# A nanobody against a DUF448 domain-containing protein, residue by residue

The target is a DUF448 domain-containing protein from Eubacteriales.

Target sequence, numbered from its first residue: MHIPKRMCIACRQMKQKSELIRIVKSGGNAVLDVSQKLSGRGAYICKSTECIDAAKKRRVLSKHFKTAVSDEIYDAAREMI

Starting nanobody, numbered sequentially in the same way: QVQLVESGGGLVQAGGSLRLSCVVSGSILGKTIMGWYRQAPGKQRELVAAILSEKTFPYVDSVKGRFTISKDNAKKTVYLQMNSLKPEDTADYFCNLQIISPSATIVWGQGTQVTVSS

Predicted structure:
């Protein structure tokens, strides 16, 4: 069985997409993509408090997307755990 | 089942205003992201504005200062106030709901057409 893997931008480890939360940049804004079906450039973070909190503290989404990313995106991601 | 019904689209002259409404039917549990997307002919659907619970996200640059997203929780309605409309705002406008927990869910409305004539 082959399942697609993506890299978590916080811990840099490859994980199955089902273990990851997707955030997408669309129209210049970053938004949570709960279904992993929204169009746009994606970034992935593990479904874990450790990775989400690290990503928030280090502002990894803002750096990845080269745009301001609201803290509420990280907080919303935490709700998906 | 949760459903979204948009209204308020139409034909308007450049410089005019429209207010789009999106009524949510059904029961919602947990935090949501509600937003407006638009799709012009031959283009990909793009985010215009969104609200996470009570906070707004930054607007896309092309509509900044002209469009305002808001919501009325009692009426379960999200609005897009569009001012100073330009022909390039012509598109189908879609309401979107993402339910973050307990079960990730995405819902789209049917869309409402906005046509801005010069």
């Amino acid at each position: 069985m082959h399942i697609p893997k993506r890299m978590c931008i916080a811990c840099r480890q490859m994980k199955q997409k089902s273990e990851l939360i997707r955030i997408v940049k669309s129209g210049g804004n970053a938004v949570l993509d709960v279904s992993q079906k929204l169009s746009g450039r994606g970034a992935y973070i593990c479904k874990s408090t450790e990775c989400i909190d690290a990503a928030k503290k280090r502002r990894v989404l803002s750096k990845h997307f080269k745009t301001a990313v609201s803290d509420e995106i990280y907080d919303a991601a935490r709700e998906m755990i | 089942q949760v459903q979204l019904v948009e209204s308020g689209g139409g034909l308007v002259q450049a410089g005019g205003s429209l207010r789009l409404s999106c009524v949510v039917s059904g029961s919602i549990l947990g935090k949501t992201i509600m937003g407006w997307y638009r799709q012009a002919p031959g283009k990909q659907r793009e985010l215009v504005a969104a609200i996470l619970s009570e906070k707004t996200f930054p607007y896309v640059d092309s509509v900044k200062g002209r469009f305002t997203i808001s919501k009325d929780n009692a009426k379960k309605t999200v609005y897009l106030q569009m001012n100073s409309l330009k022909p390039e705002d012509t598109a189908d406008y879609f309401c979107n709901l993402q339910i973050i927990s307990p079960s990730a869910t995405i819902v789209w409305g049917q869309g409402t057409q906005v046509t801005v004539s010069s």

Every structure and every change in binding below is computed by a model that judges predicted interfaces; none of it is measured.

## CDR3 and CDR1 against E79 and L32

Is S101G, in the binder's CDR3, likely to make it stickier toward the target?

Result: No, it is predicted to be less sticky, and the parent sequence stays as it is. S101 only skims E79, an acidic residue on a target helix, and G101 has no confidently modelled position. Glycine removes a small polar side chain, but one with so little contact to lose doesn't explain the drop.

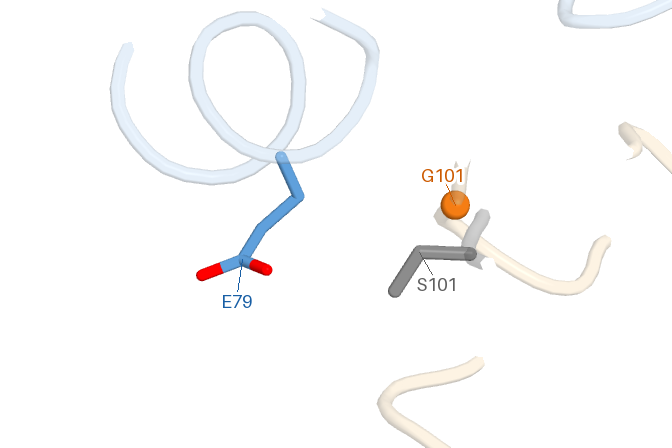
Close-up of S101G, laid onto the earlier design's pose, with the old side chain in gray, the new one in orange and the target's E79 in blue. Dashes in these pictures mark polar contacts in a single prediction; the discussion ignores those that don't recur across predictions.

Which direction does binding move with I33Y, in CDR1?

Result: Downward, by prediction, so I33 stays. In the parent sequence, I33 rests against L32 on a target strand, one greasy side chain against another. Y33 can't be placed with confidence. Tyrosine is bulkier and carries a polar hydroxyl, which may suit this greasy contact less well.

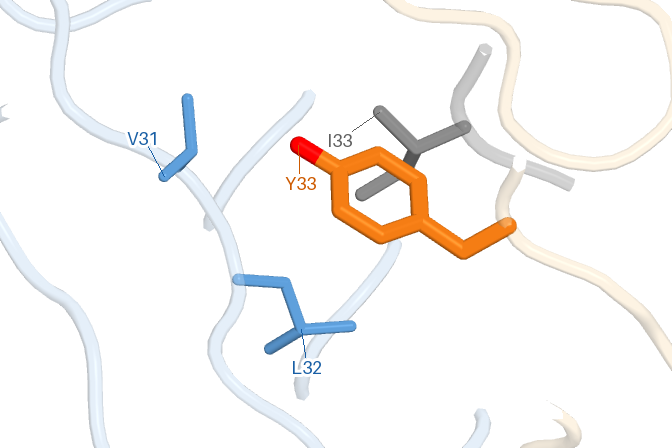
Close-up of I33Y with the target's V31 and L32.

What happens to binding of the target when the binder carries K31D in CDR1 together with I100K in CDR3?

Result: Binding probably stays level, and neither mutation is kept. K31 forms a salt bridge with the target's E79, which the acidic D31 cannot do; it sits against M80 instead. I100 gives up L32, A76 and E79, while the side chain of K100 hydrogen-bonds to the backbone of M80 and I81. Elsewhere, the binder's K55 picks up a salt bridge with E79. The gains may roughly offset the losses.

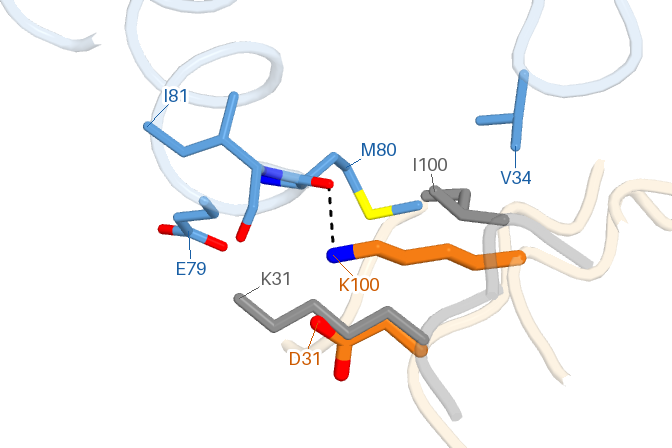
Close-up of K31D and I100K, with the old binder laid onto the new pose, beside the target's V34, E79, M80 and I81.

Any binding penalty from K31R in CDR1 and A104G in CDR3, made together?

Result: Yes, a predicted penalty, and the parent sequence is unchanged. K31 pairs with E79, and A104 rests on V34 in a target loop. Arginine keeps the positive charge, while glycine removes the small methyl group that meets V34. Neither new residue has a confident position, and the pair doesn't reveal which mutation costs more.

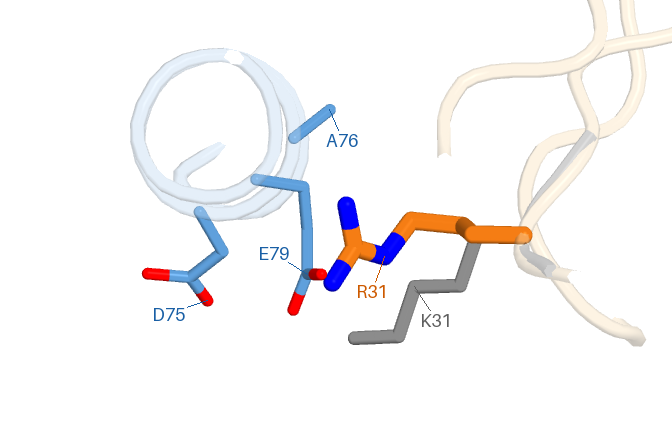
Close-up of K31R, laid onto the earlier design's pose, with the target's D75, A76 and E79.

Does Q98I, in CDR3, strengthen the binding of the binder to the target?

Result: No, binding is predicted to get weaker, so Q98 remains. Its side chain hydrogen-bonds to the backbone of the target's L32 and V34, and it also lies against V34. Isoleucine could still offer a greasy surface, but its side chain cannot hydrogen-bond. That lost ability is a likely reason for the decline, though I98 itself is not confidently placed.

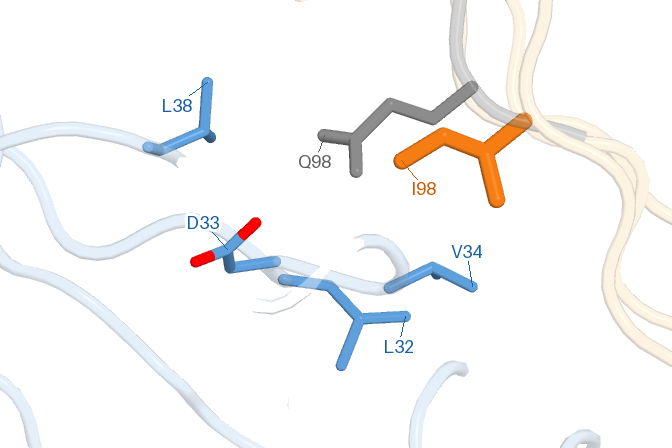
Close-up of Q98I with the target's L32, D33, V34 and L38.

## CDR2 near S70 and E72, with its CDR1 and CDR3 neighbors

What is the expected affinity change for the K55Y variant, in CDR2?

Result: An increase, and Y55 joins the parent sequence. K55 lies against the target's E72 without a modelled salt bridge. Y55 keeps that contact and adds both packing and a hydrogen bond with S70, in a nearby loop. Tyrosine's mix of flat aromatic ring and polar hydroxyl plausibly suits this spot.

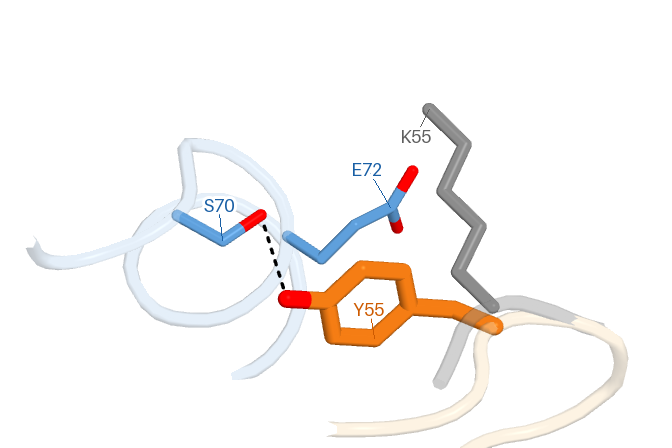
Close-up of K55Y with the target's S70 and E72.

Is the combination of Y55P in CDR2 with S101T, A104F and T105I in CDR3 likely to make the binder stickier toward the target?

Result: No, it is predicted to be far less sticky, and all four mutations are dropped. Y55 holds S70 and E72, A104 rests on V34, and S101 and T105 make only marginal contact. None of the replacements has a confident position. Proline lacks the hydroxyl that Y55 offers S70, and phenylalanine is much larger than alanine, but the blame can't be divided among four changes.

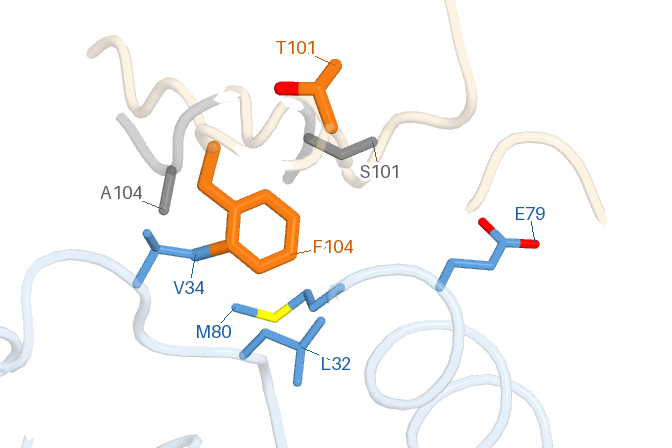
Close-up of S101T and A104F with the target's L32, V34, E79 and M80.

Which direction does binding move with K31R, in CDR1, as a single mutation?

Result: Downward, by prediction, and K31 stays. It forms a salt bridge with E79, and arginine could in principle do the same, since both side chains are positively charged. Yet R31 has no confident position here. Charge alone therefore doesn't account for the result, and the contacts don't supply another reason.

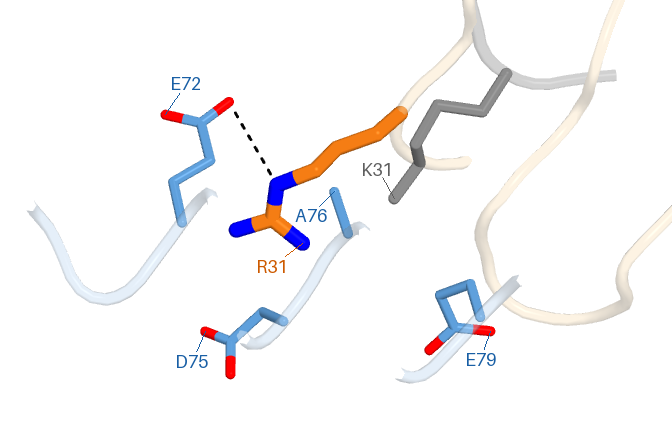
Close-up of K31R with the target's E72, D75, A76 and E79.

What happens to binding of the target when the binder carries I33T in CDR1, Y55N and Y59Q in CDR2, and S101G in CDR3?

Result: Binding probably deteriorates, and the parent sequence carries on unchanged. I33 meets L32, Y55 engages S70 and E72, and Y59 and S101 barely reach N29 and E79. All four new residues lack a confident position. Threonine is less greasy than isoleucine, and asparagine has no aromatic ring, so both could cost contact, but the variant doesn't separate their effects.

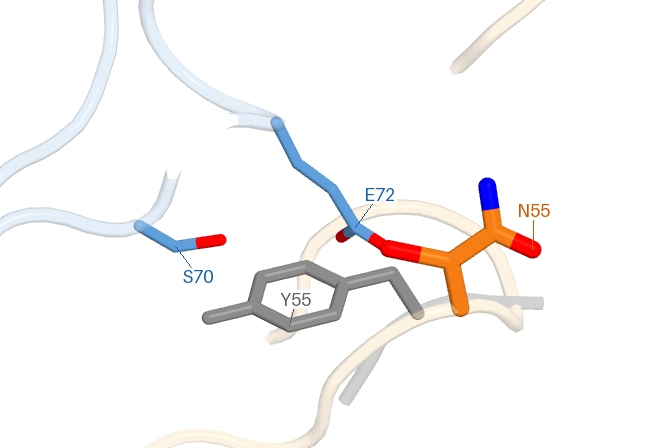
Close-up of Y55N with the target's S70 and E72.

## All three loops along the acidic helix

Any binding penalty from K31R in CDR1, L52I in CDR2, and S101G and I106D in CDR3, made together?

Result: None; it's a predicted bonus, and all four mutations enter the parent sequence. R31 now forms salt bridges with both E72 and E79, where K31 reached only E79. I52 keeps E72 but gives up A76. D106 trades packing on S35 and L38 for a hydrogen bond to S35, and G101 still only grazes the helix. The second salt bridge may help, but K31R and S101G each lose when tried alone in earlier parents, so the credit belongs to the set.

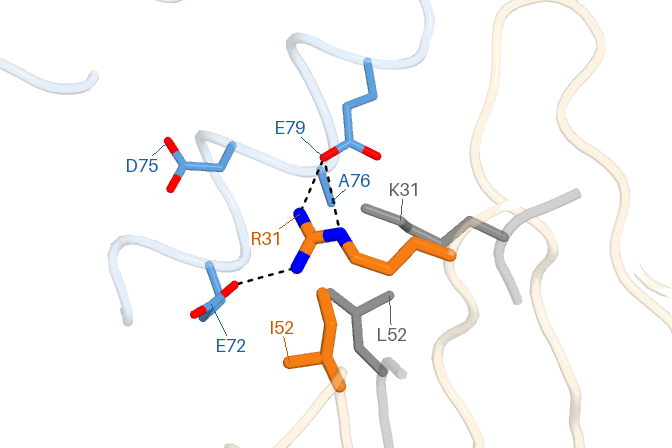
Close-up of K31R and L52I with the target's E72, D75, A76 and E79.

Does I100Y, in CDR3, strengthen the binding of the binder to the target?

Result: No, binding is predicted to get much weaker, and I100 stays. I100 sits against A76 and E79. Y100 keeps E79 and reaches V34 and M80, but loses A76. Elsewhere, R31 loses its salt bridge with E72, and Y37 and Q44 let go of L38 and S39. The larger tyrosine may be disturbing these neighbors, so its new contacts come at a price.

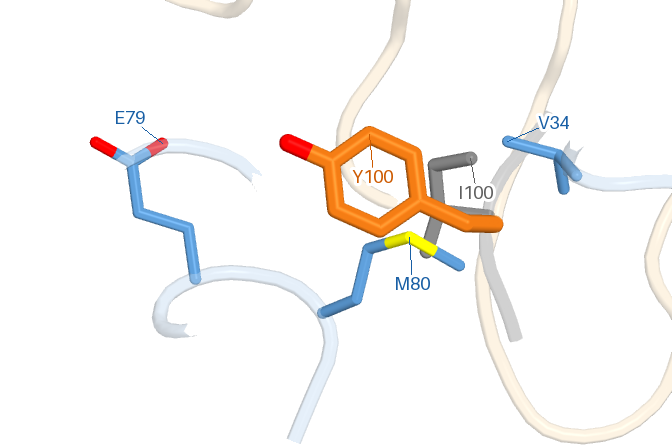
Close-up of I100Y, with the old binder laid onto the new pose, beside the target's V34, E79 and M80.

## The CDR2 edge at N29 and the CDR3 tip at V34

What is the expected affinity change for the Y59I variant, in CDR2?

Result: A large decrease, so Y59 is kept. Y59 has no steady contact with the target, and I59 merely grazes N29. The visible losses are elsewhere: L47 no longer packs on S26, Q98 on L32 or A104 on M80. Why a mutation at this quiet position should coincide with them isn't clear from the contacts.

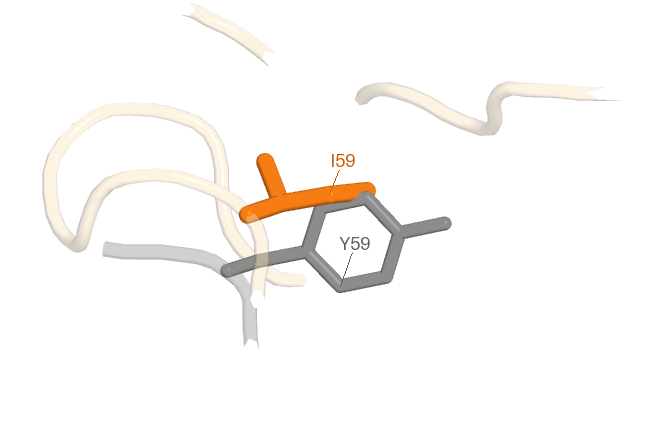
Close-up of Y59I, where no target residue is close enough to be drawn.

Is P58I, in CDR2, likely to make the binder stickier toward the target?

Result: Yes, it is predicted to be stickier, and I58 joins the parent sequence. P58 reaches N29 through a hydrogen bond from its own backbone; I58 instead packs its side chain on N29. R31 gains A76, L47 gains V31 and I52 gains I73, while R31 loses its salt bridge with E72, I33 loses L32 and Y55 no longer packs on S70. The added greasy contacts may outweigh those losses.

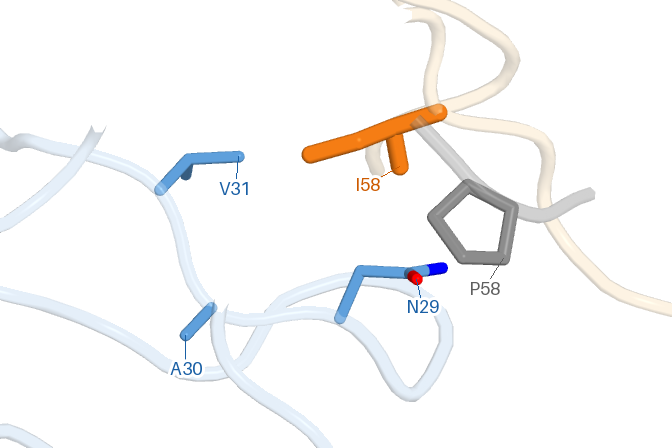
Close-up of P58I with the target's N29, A30 and V31.

Which direction does binding move with A104L, in CDR3?

Result: Sharply downward, by prediction, and A104 stays. Alanine and leucine both pack on V34 and M80, so the direct contacts look alike. I100 even gains L32 and M80. However, L47 loses V31, and the binder's D106 ends up close to the target's D33, which has the same negative charge. Leucine's extra bulk may be behind the shift.

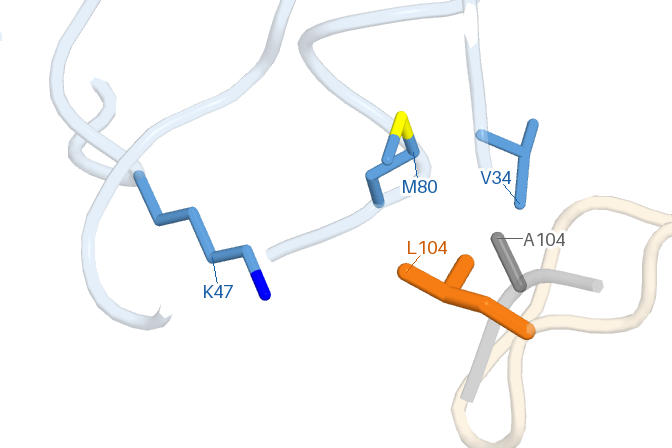
Close-up of A104L with the target's V34, K47 and M80.

What happens to binding of the target when the binder carries R31N in CDR1, S53R in CDR2, and A104L and D106Y in CDR3?

Result: Binding probably deteriorates badly, and none of the four is kept. R31 has a salt bridge with E79, S53 hydrogen-bonds to E72, A104 packs on V34 and M80, and D106 hydrogen-bonds to S35. No replacement is confidently placed. Uncharged asparagine can't maintain the salt bridge, and A104L is already costly by itself, but the other shares remain unknown.

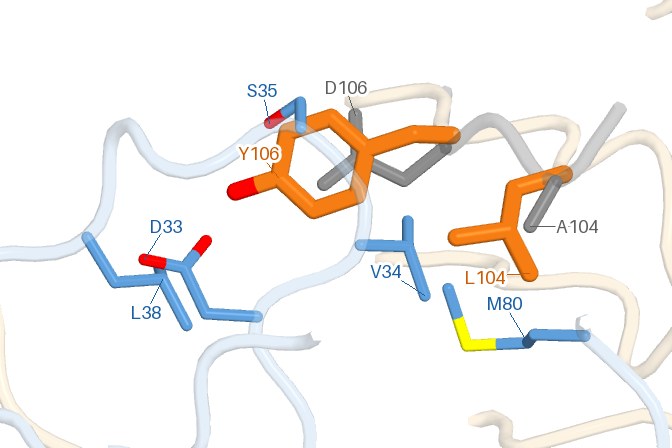
Close-up of A104L and D106Y, laid onto the earlier design's pose, with the target's D33, V34, S35, L38 and M80.

Any binding penalty from Y59I in CDR2 together with T105Y in CDR3?

Result: None; it's a predicted bonus, and both mutations join the parent sequence. Y59 now hydrogen-bonds to N29 through its backbone, and I59 has no steady contact. Y105, like T105, only brushes V34. These contacts don't explain the gain. Y59I loses heavily by itself in an earlier parent, before P58I, so its effect appears to depend on the surrounding sequence.

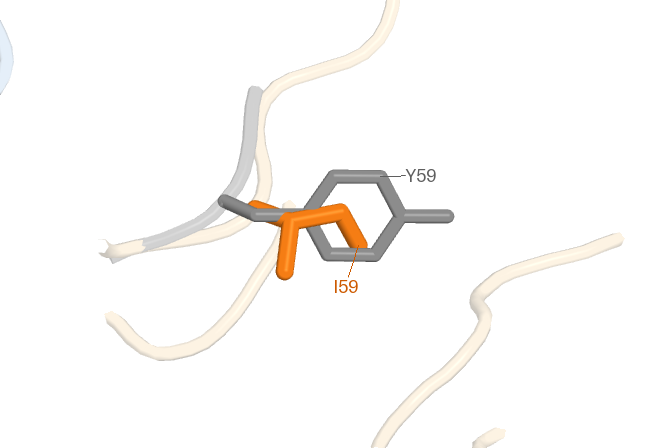
Close-up of Y59I, where no target residue is close enough to be drawn.

## The finished interface

The last variant is the best design overall, with binding predicted to be far stronger than the starting nanobody's: QVQLVESGGGLVQAGGSLRLSCVVSGSILGRTIMGWYRQAPGKQRELVAAIISEYTFIIVDSVKGRFTISKDNAKKTVYLQMNSLKPEDTADYFCNLQIIGPSAYDVWGQGTQVTVSS

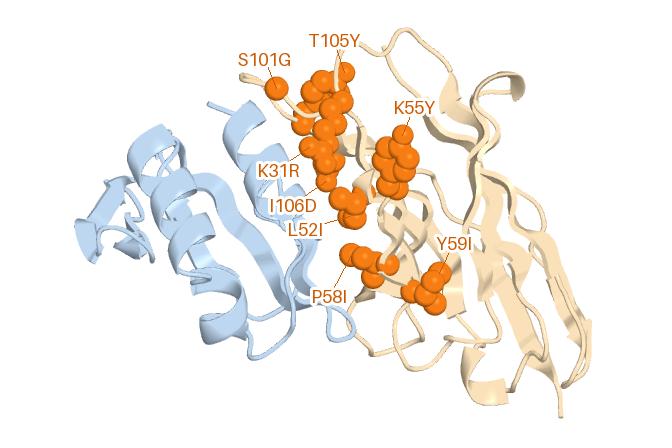
The whole final complex, with the target in pale blue, the binder in pale orange and the side chains that differ from the start as orange spheres.

## What this target wants from a binder

The predictions favor a positive charge at position 31, facing the acidic E79. Lysine serves in the early parents and arginine in the final one, but arginine gains only as part of a set. Position 98 favors glutamine, whose side chain can hydrogen-bond to the target's backbone at L32.

In CDR2, tyrosine at 55 suits S70 and E72 better than lysine, and isoleucine at 58 suits N29 better than proline. Both gains come from single mutations. S53 and T56 also hydrogen-bond to E72 in the final model.

In CDR3, position 100 favors a greasy, medium-sized isoleucine against A76 and E79; tyrosine is costly there. Position 104 favors small alanine beside V34 and M80, and leucine is a mutation to avoid. At 33, isoleucine is favored over tyrosine.

The benefits of I52, G101 and D106 are less certain, because they arrive together with R31. The same caution applies to I59 and Y105. For such positions, the predictions favor testing mutations in the current parent sequence rather than assuming that an earlier result still holds.